# A nanobody against a DUF3489 domain-containing protein

The target is a DUF3489 domain-containing protein from Rhodobacterales.

Target sequence: MAISTQKRAPRSNAGAGGRITKKDQLIKLLGQKNGADIKAISDKFGWQLHSTRAALSGLRKAGYELDTQKLEGKPARYTILSIPPLAEVQLDAA

Starting nanobody, numbered sequentially like the target: EVQLVESGGGVVQPGGSLRLSCVASRIGGDIYLVAWYRQTPGNQRDWLATINYNGYPTYADSVKGRFTVSRDNAKNTVYLQMNSLRPEDTALYYCRDPINDYWGQGTLVTVSS

Co-folded model of the target and the binder:
Amino acid sequence: MAISTQKRAPRSNAGAGGRITKKDQLIKLLGQKNGADIKAISDKFGWQLHSTRAALSGLRKAGYELDTQKLEGKPARYTILSIPPLAEVQLDAA
Amino acid sequence: EVQLVESGGGVVQPGGSLRLSCVASRIGGDIYLVAWYRQTPGNQRDWLATINYNGYPTYADSVKGRFTVSRDNAKNTVYLQMNSLRPEDTALYYCRDPINDYWGQGTLVTVSS
Repeated sequence: MAISTQKRAPRSNAGAGGRITKKDQLIKLLGQKNGADIKAISDKFGWQLHSTRAALSGLRKAGYELDTQKLEGKPARYTILSIPPLAEVQLDAA
Repeated sequence: EVQLVESGGGVVQPGGSLRLSCVASRIGGDIYLVAWYRQTPGNQRDWLATINYNGYPTYADSVKGRFTVSRDNAKNTVYLQMNSLRPEDTALYYCRDPINDYWGQGTLVTVSS
């Protein structure tokens, strides 16, 4: 089948960065083994810290559960605990 | 590319238990987030549980206390232990990698007296 390695209309596999949003890139970053600290997130996306905090707040408002680890003298580290139930039902990411 | 395969579905009486498995195959990487869903005929898929790479589980209220999600990263496998099963738990159960948007084929669970 010609689509065996190609997904439906949205390109969700590895490919050009323009096929996935910055929100999707942030989710992938936070989903890695140890998540990411706020400085690493900011550096990766070229964001100021307040923009990174706003993006993280936006994920929480969208229904993502994030763990925040704050150790004295270290940047806050964020890890995804869970995903929004309703967003996964729509299958638009397929 | 990730391929997810569910197994462990079957027929069980009310009050019974069943353990589903979701085995991930992946060249060159790990599966970080895995989520379980179920679907009954004529309805959308319902989220049940999510587990992150470190084993942190989350649950929908409808299954909290009855279902337990766990993982074995050495085997690239995620489990869904389902206890105190009820007829309304009858459904096709799917695992999903929500980061990369891959779904398994589903495994059927029938809870019937």

All structures and binding effects described here are predicted by computer, and none is measured in a laboratory.

## Contacts across the CDRs

The first swap, R96K in the binder's CDR3, is predicted to be indistinguishable from the starting design in binding. R96 only grazes target E88, and with lysine the binder sits a little differently and position 96 has no lasting partner. The swap keeps the positive charge and gives up a marginal contact, which may be why so little changes. The starting sequence remains the working design.

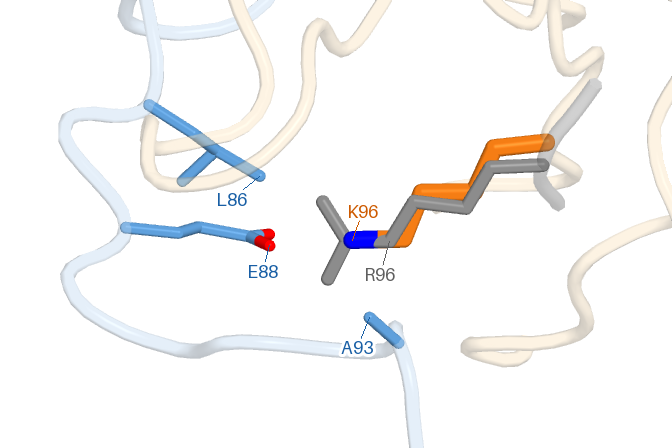
R96K near target L86, E88 and A93, with the old side chain in gray, the new one in orange and target residues in blue. In every panel, a dashed line is a polar contact in that particular model; the text goes by what most predictions agree on, which may be fewer bonds.

The L33F variant, set against the working design, is a stronger predicted binder. In CDR1, L33 touches only target I80, whereas phenylalanine also reaches G31 and I83. The larger ring plausibly fills the nonpolar space between these residues more completely. As the binder repositions, its Y56 gains a hydrogen bond to target E65 and its I99 meets target I83. L33F enters the working design.

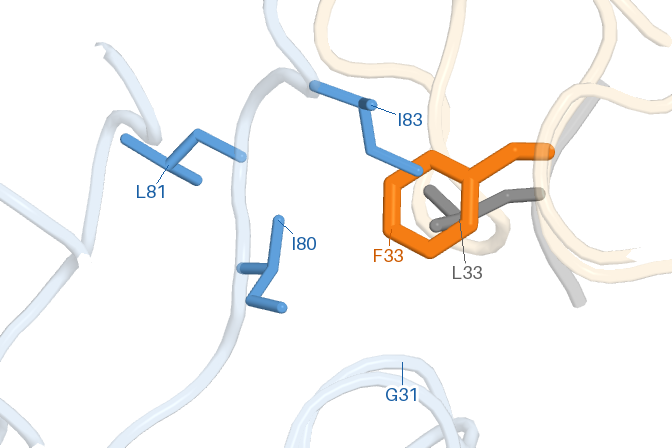
L33F with target G31, I80, L81 and I83.

After T58P, the binder is predicted to bind more loosely. T58, in CDR2, lies against target S82 and forms a hydrogen bond with it. Proline has neither a hydroxyl nor a backbone NH to offer, and it restricts the chain. Either could matter, but the variant has no reliable predicted placement, so its contacts are unknown. T58 stays.

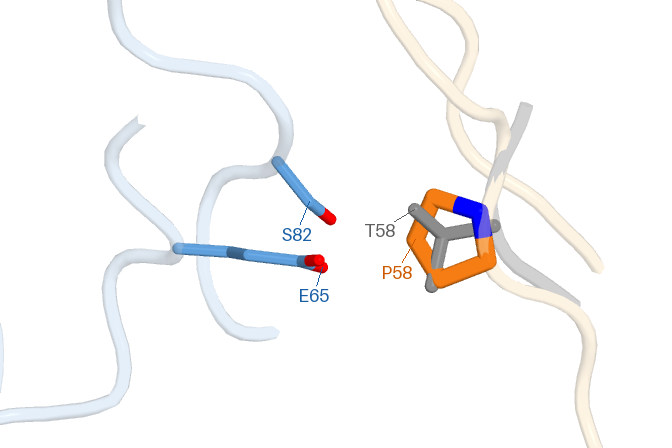
T58P, with the variant overlaid on the earlier design's pose, beside target E65 and S82.

For Y32L, predicted binding moves upward. The CDR1 tyrosine rests against target G31 and Q32, and leucine keeps both while adding K28. Although lysine ends in a charge, its stem is hydrocarbon, and a branched nonpolar side chain may fit that stem better than a flat ring does. The working design now carries Y32L/L33F.

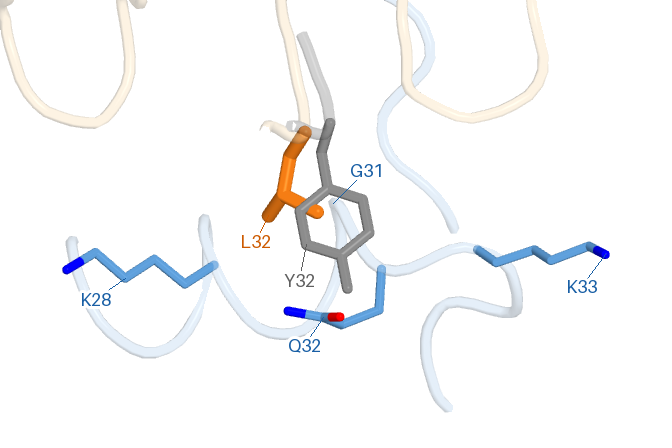
Y32L with target K28, G31, Q32 and K33.

The CDR2 swap T50P is expected to give a far looser binder than the working design. T50 merely brushes target S82 and I83, and proline brushes S82 alone. The greater changes lie elsewhere: the binder moves, its Y37 loses a hydrogen bond to the backbone of target L86, and its T58 no longer nestles against target S82. Proline probably distorts the backbone that supports these contacts, so T50 is kept.

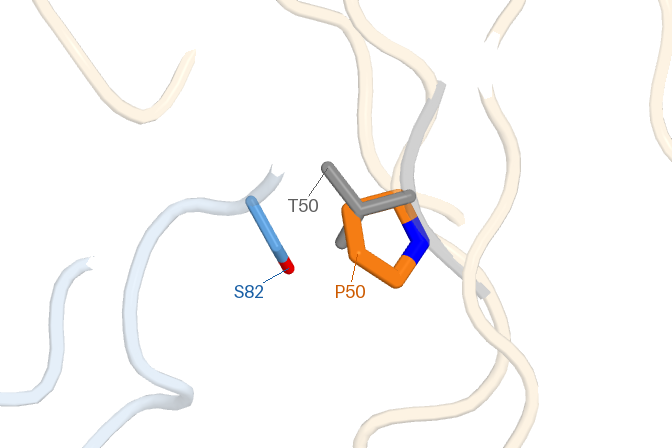
T50P beside target S82, with the old binder overlaid on the new pose.

The N54W variant, set against the working design, is a much weaker predicted binder. N54, also in CDR2, lies along target K33 and hydrogen-bonds to its backbone. Tryptophan replaces a small amide with a bulky ring system that may be unable to do the same. This remains a guess, because the variant cannot be placed on the target with confidence. The swap is dropped.

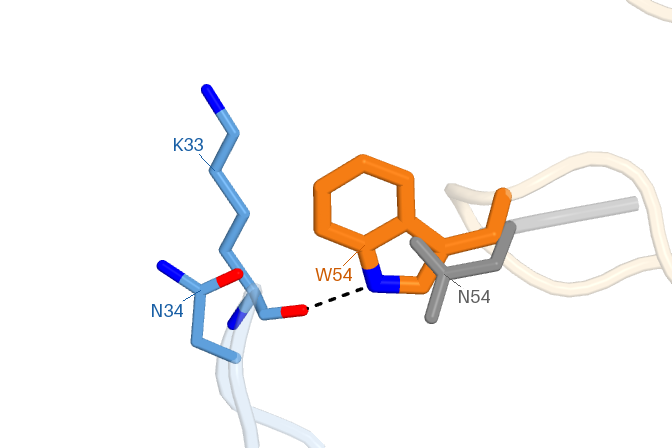
N54W with target K33 and N34.

## CDR1 and the surface around target G31

After L32N, the binder is expected to bind far more loosely. Leucine spans target K28, G31 and Q32, but asparagine retains only G31. The binder settles differently, losing the hydrogen bond from its T58 to target S82 and the contact between its W103 and target L86. Since the two side chains are similar in size, the result suggests that leucine's nonpolar character matters. L32 stays.

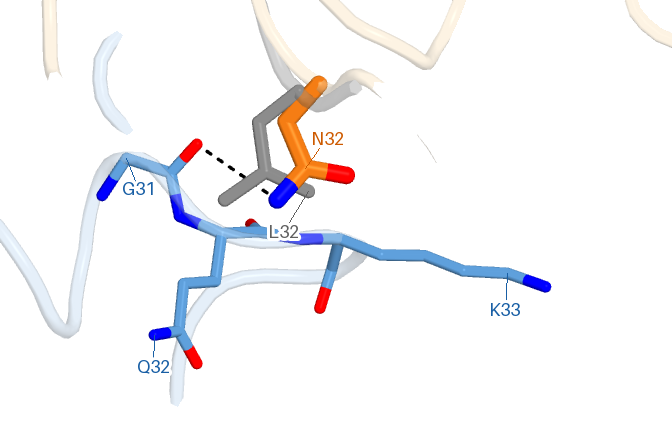
L32N with target G31, Q32 and K33, the old binder overlaid on the new pose.

With F33Y, the predicted direction of binding is sharply downward. Tyrosine keeps the ring's contacts with target G31, I80 and I83, adds I27, and hydrogen-bonds to the backbone of I27 and G31. Binder N100 also gains a hydrogen bond to target K28. However, binder T58 loses its bond to target S82, while binder P98 and W103 part from target I83 and L86, respectively.

The added hydroxyl may crowd the site or be costly to strip of water. New hydrogen bonds need not improve a design when established contacts give way, and F33 is retained.

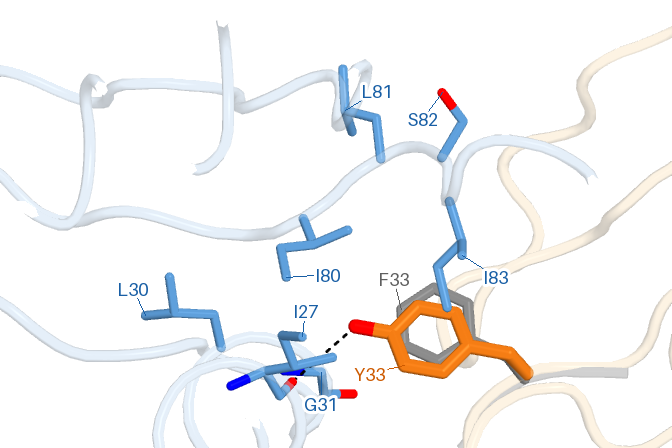
F33Y with target I27, L30, G31, I80, L81, S82 and I83.

F33I is predicted to bind much less tightly than the working design. Isoleucine touches only target I80, as the original leucine did, giving up G31 and I83. The binder's placement changes, and its I99 also loses target I83. Being nonpolar appears insufficient here without the reach of the ring, so phenylalanine remains.

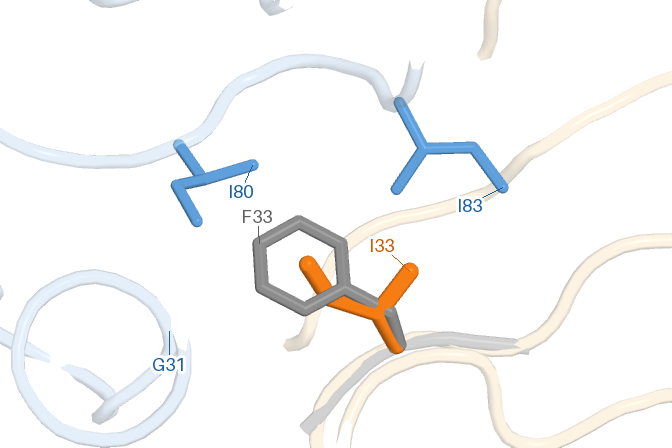
F33I with target G31, I80 and I83, the old binder overlaid on the new pose.

## CDR3 and the loops alongside it

The P98I variant is a weaker predicted binder than the working design. Both side chains at this CDR3 position touch target I83, so the local contact does not explain the difference. The binder moves, bringing its Y56 against target E65, but its Y37 and T58 lose their hydrogen bonds to target L86 and S82, and its I99 leaves target I83. Proline's rigidity may hold CDR3 in a useful shape, and P98 is kept.

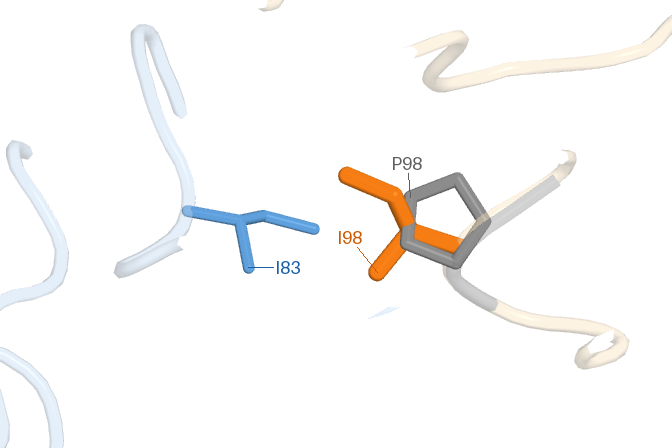
P98I beside target I83, with the old binder overlaid on the new pose.

After L32F in CDR1, binding is expected to be much looser. Phenylalanine keeps target G31 and Q32 but exchanges K28 for K33 as the binder reorients. Like the original tyrosine, it misses the lysine that leucine reaches. The ring that suits binder position 33 thus seems to be a poor fit next door, and L32 stays.

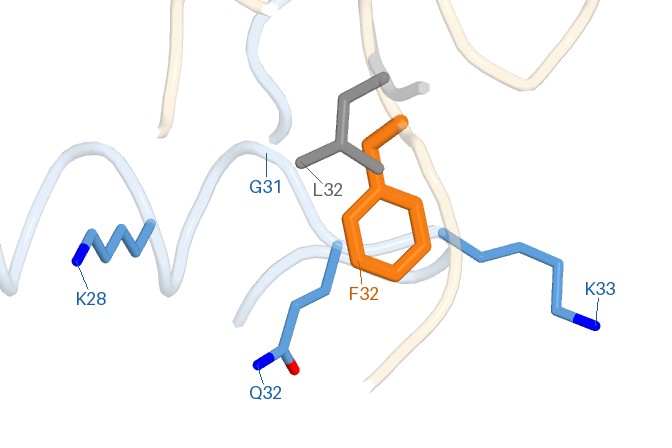
L32F with target K28, G31, Q32 and K33.

For the CDR2 swap N54D, predicted binding goes down. Aspartate still lies along target K33, but its hydrogen bond goes to the backbone of target N34 instead of K33. Unlike asparagine, a charged aspartate side chain cannot donate a hydrogen bond, and no salt bridge with the lysine appears in compensation. Together with N54W, this suggests a preference for a small neutral amide. N54 remains.

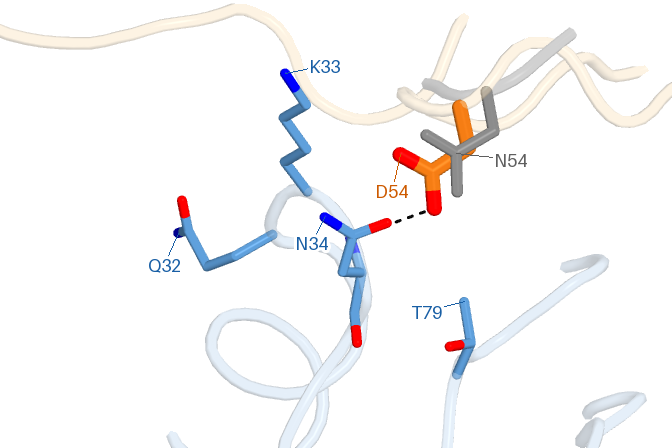
N54D with target Q32, K33, N34 and T79.

N52M is modelled as far looser in binding than the working design. In CDR2, N52 hydrogen-bonds to the backbone of target I80, which lies in a strand. Methionine is longer and lacks the amide, so it could leave that backbone group without a partner. No dependable arrangement of the complex emerges to test this explanation. N52 is retained.

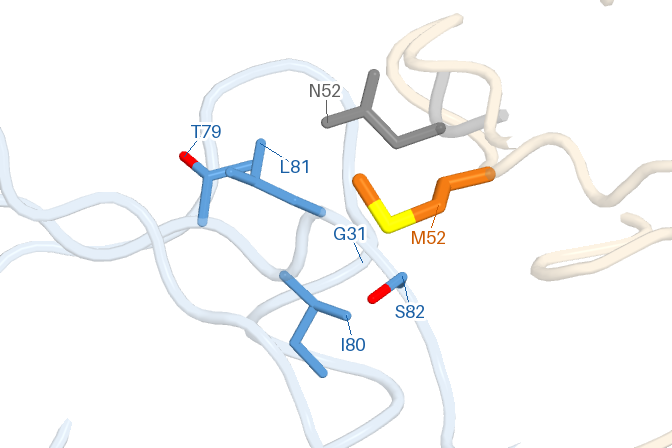
N52M with target G31, T79, I80, L81 and S82.

## The target's 80s segment and helix end

The R96M variant, compared with the working design, is a stronger predicted binder. By this stage the CDR3 arginine rests against target L86, and methionine does the same. An uncharged, flexible side chain plausibly suits this nonpolar neighbor better, which also fits the lack of benefit from lysine earlier.

Elsewhere, binder Q44 gains a hydrogen bond to the backbone of target E88, and binder N52 comes against target L81. Binder D46 also approaches target E88, a potentially unfavorable pairing of negative charges. The working design becomes Y32L/L33F/R96M.

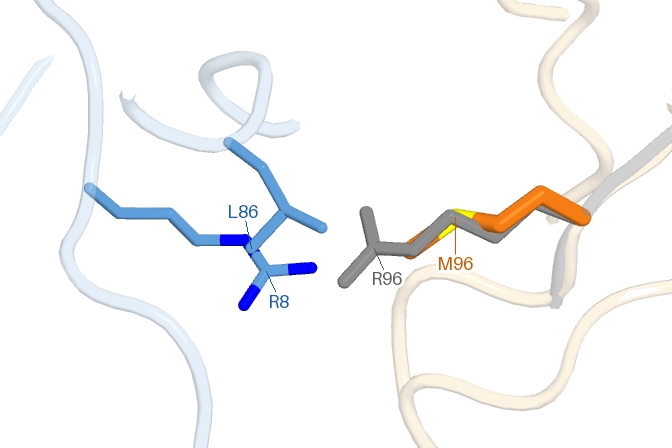
R96M with target R8 and L86, the old binder overlaid on the new pose.

After L32T, the binder is predicted to bind more loosely. At this CDR1 position, threonine touches target G31 and Q32 and adds a hydrogen bond to the G31 backbone, but it misses K28. The contacts of binder Q44 and N52 gained with R96M disappear, as does the close approach of binder D46 to target E88. The new polar bond apparently cannot make up for the lost reach, so leucine stays.

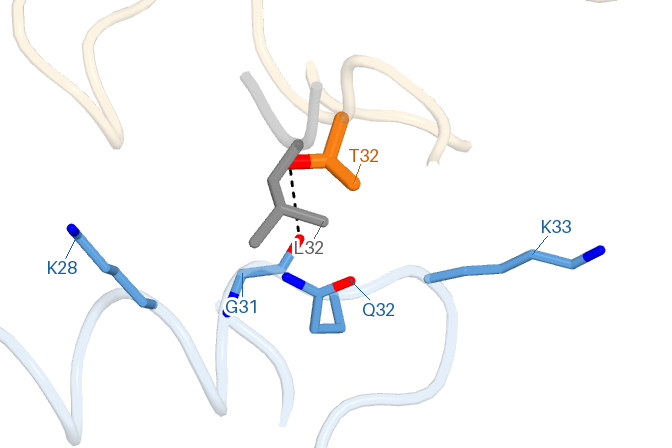
L32T with target K28, G31, Q32 and K33.

With N52L, predicted binding falls steeply. The CDR2 asparagine hydrogen-bonds to the backbone of target I80 and now also touches L81. Leucine is close in size, but its side chain cannot form hydrogen bonds. The variant's position on the target is too uncertain to read contacts from, yet the matching result with methionine points to a need for the amide. N52 is kept.

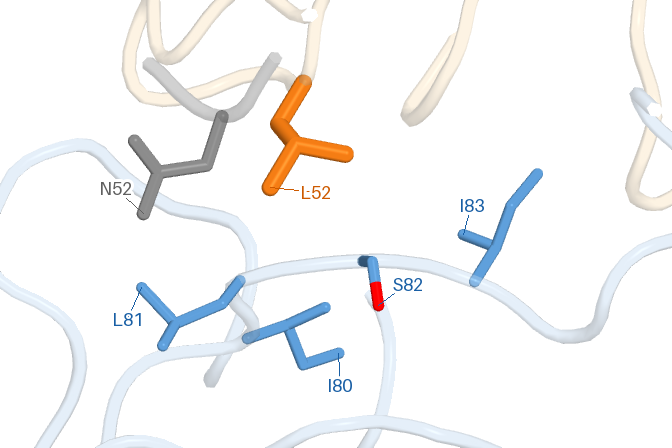
N52L with target I80, L81, S82 and I83.

## The interface as a whole

The best design overall is Y32L/L33F/R96M. It is predicted to bind far better than the starting nanobody, and its interface is modelled with confidence.

Final sequence: EVQLVESGGGVVQPGGSLRLSCVASRIGGDILFVAWYRQTPGNQRDWLATINYNGYPTYADSVKGRFTVSRDNAKNTVYLQMNSLRPEDTALYYCMDPINDYWGQGTLVTVSS

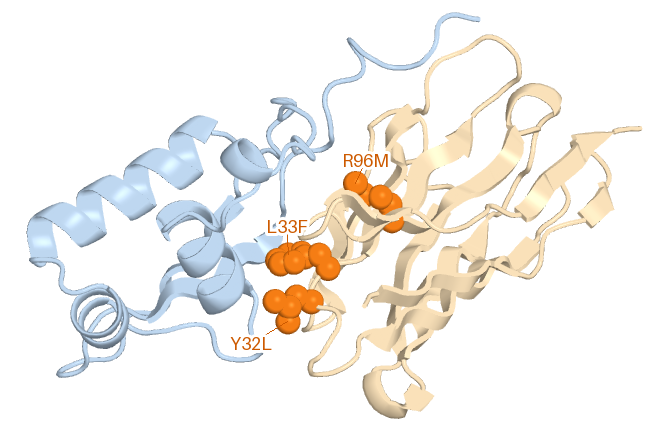
The final complex, with the target in pale blue, the binder in pale orange and the side chains that differ from the start as orange spheres.

The predictions favor closely fitted nonpolar side chains at three binder positions. Leucine at 32 reaches target K28 as well as G31 and Q32. Phenylalanine at 33 bridges target G31, I80 and I83. Methionine at 96 lies against target L86 without bringing a charge.

In CDR2, they favor keeping small, neutral polar residues: N52 for the backbone of target I80, N54 for the backbone of target K33, and T58 for target S82. In CDR3, P98 is preferred to isoleucine beside target I83. The final model also has binder Y56 hydrogen-bonded to target E65, binder D101 in a salt bridge with target R8, and binder Y37 and Q44 bonded to the backbone of target L86 and E88, though no swap tests these positions.

The predictions argue against aromatic or small polar residues at binder position 32, an aliphatic side chain or added hydroxyl at 33, nonpolar replacements at 52, tryptophan or aspartate at 54, and proline at 50 or 58. On this target they favor filling the nonpolar patches with side chains of matching shape while preserving the hydrogen bonds around them.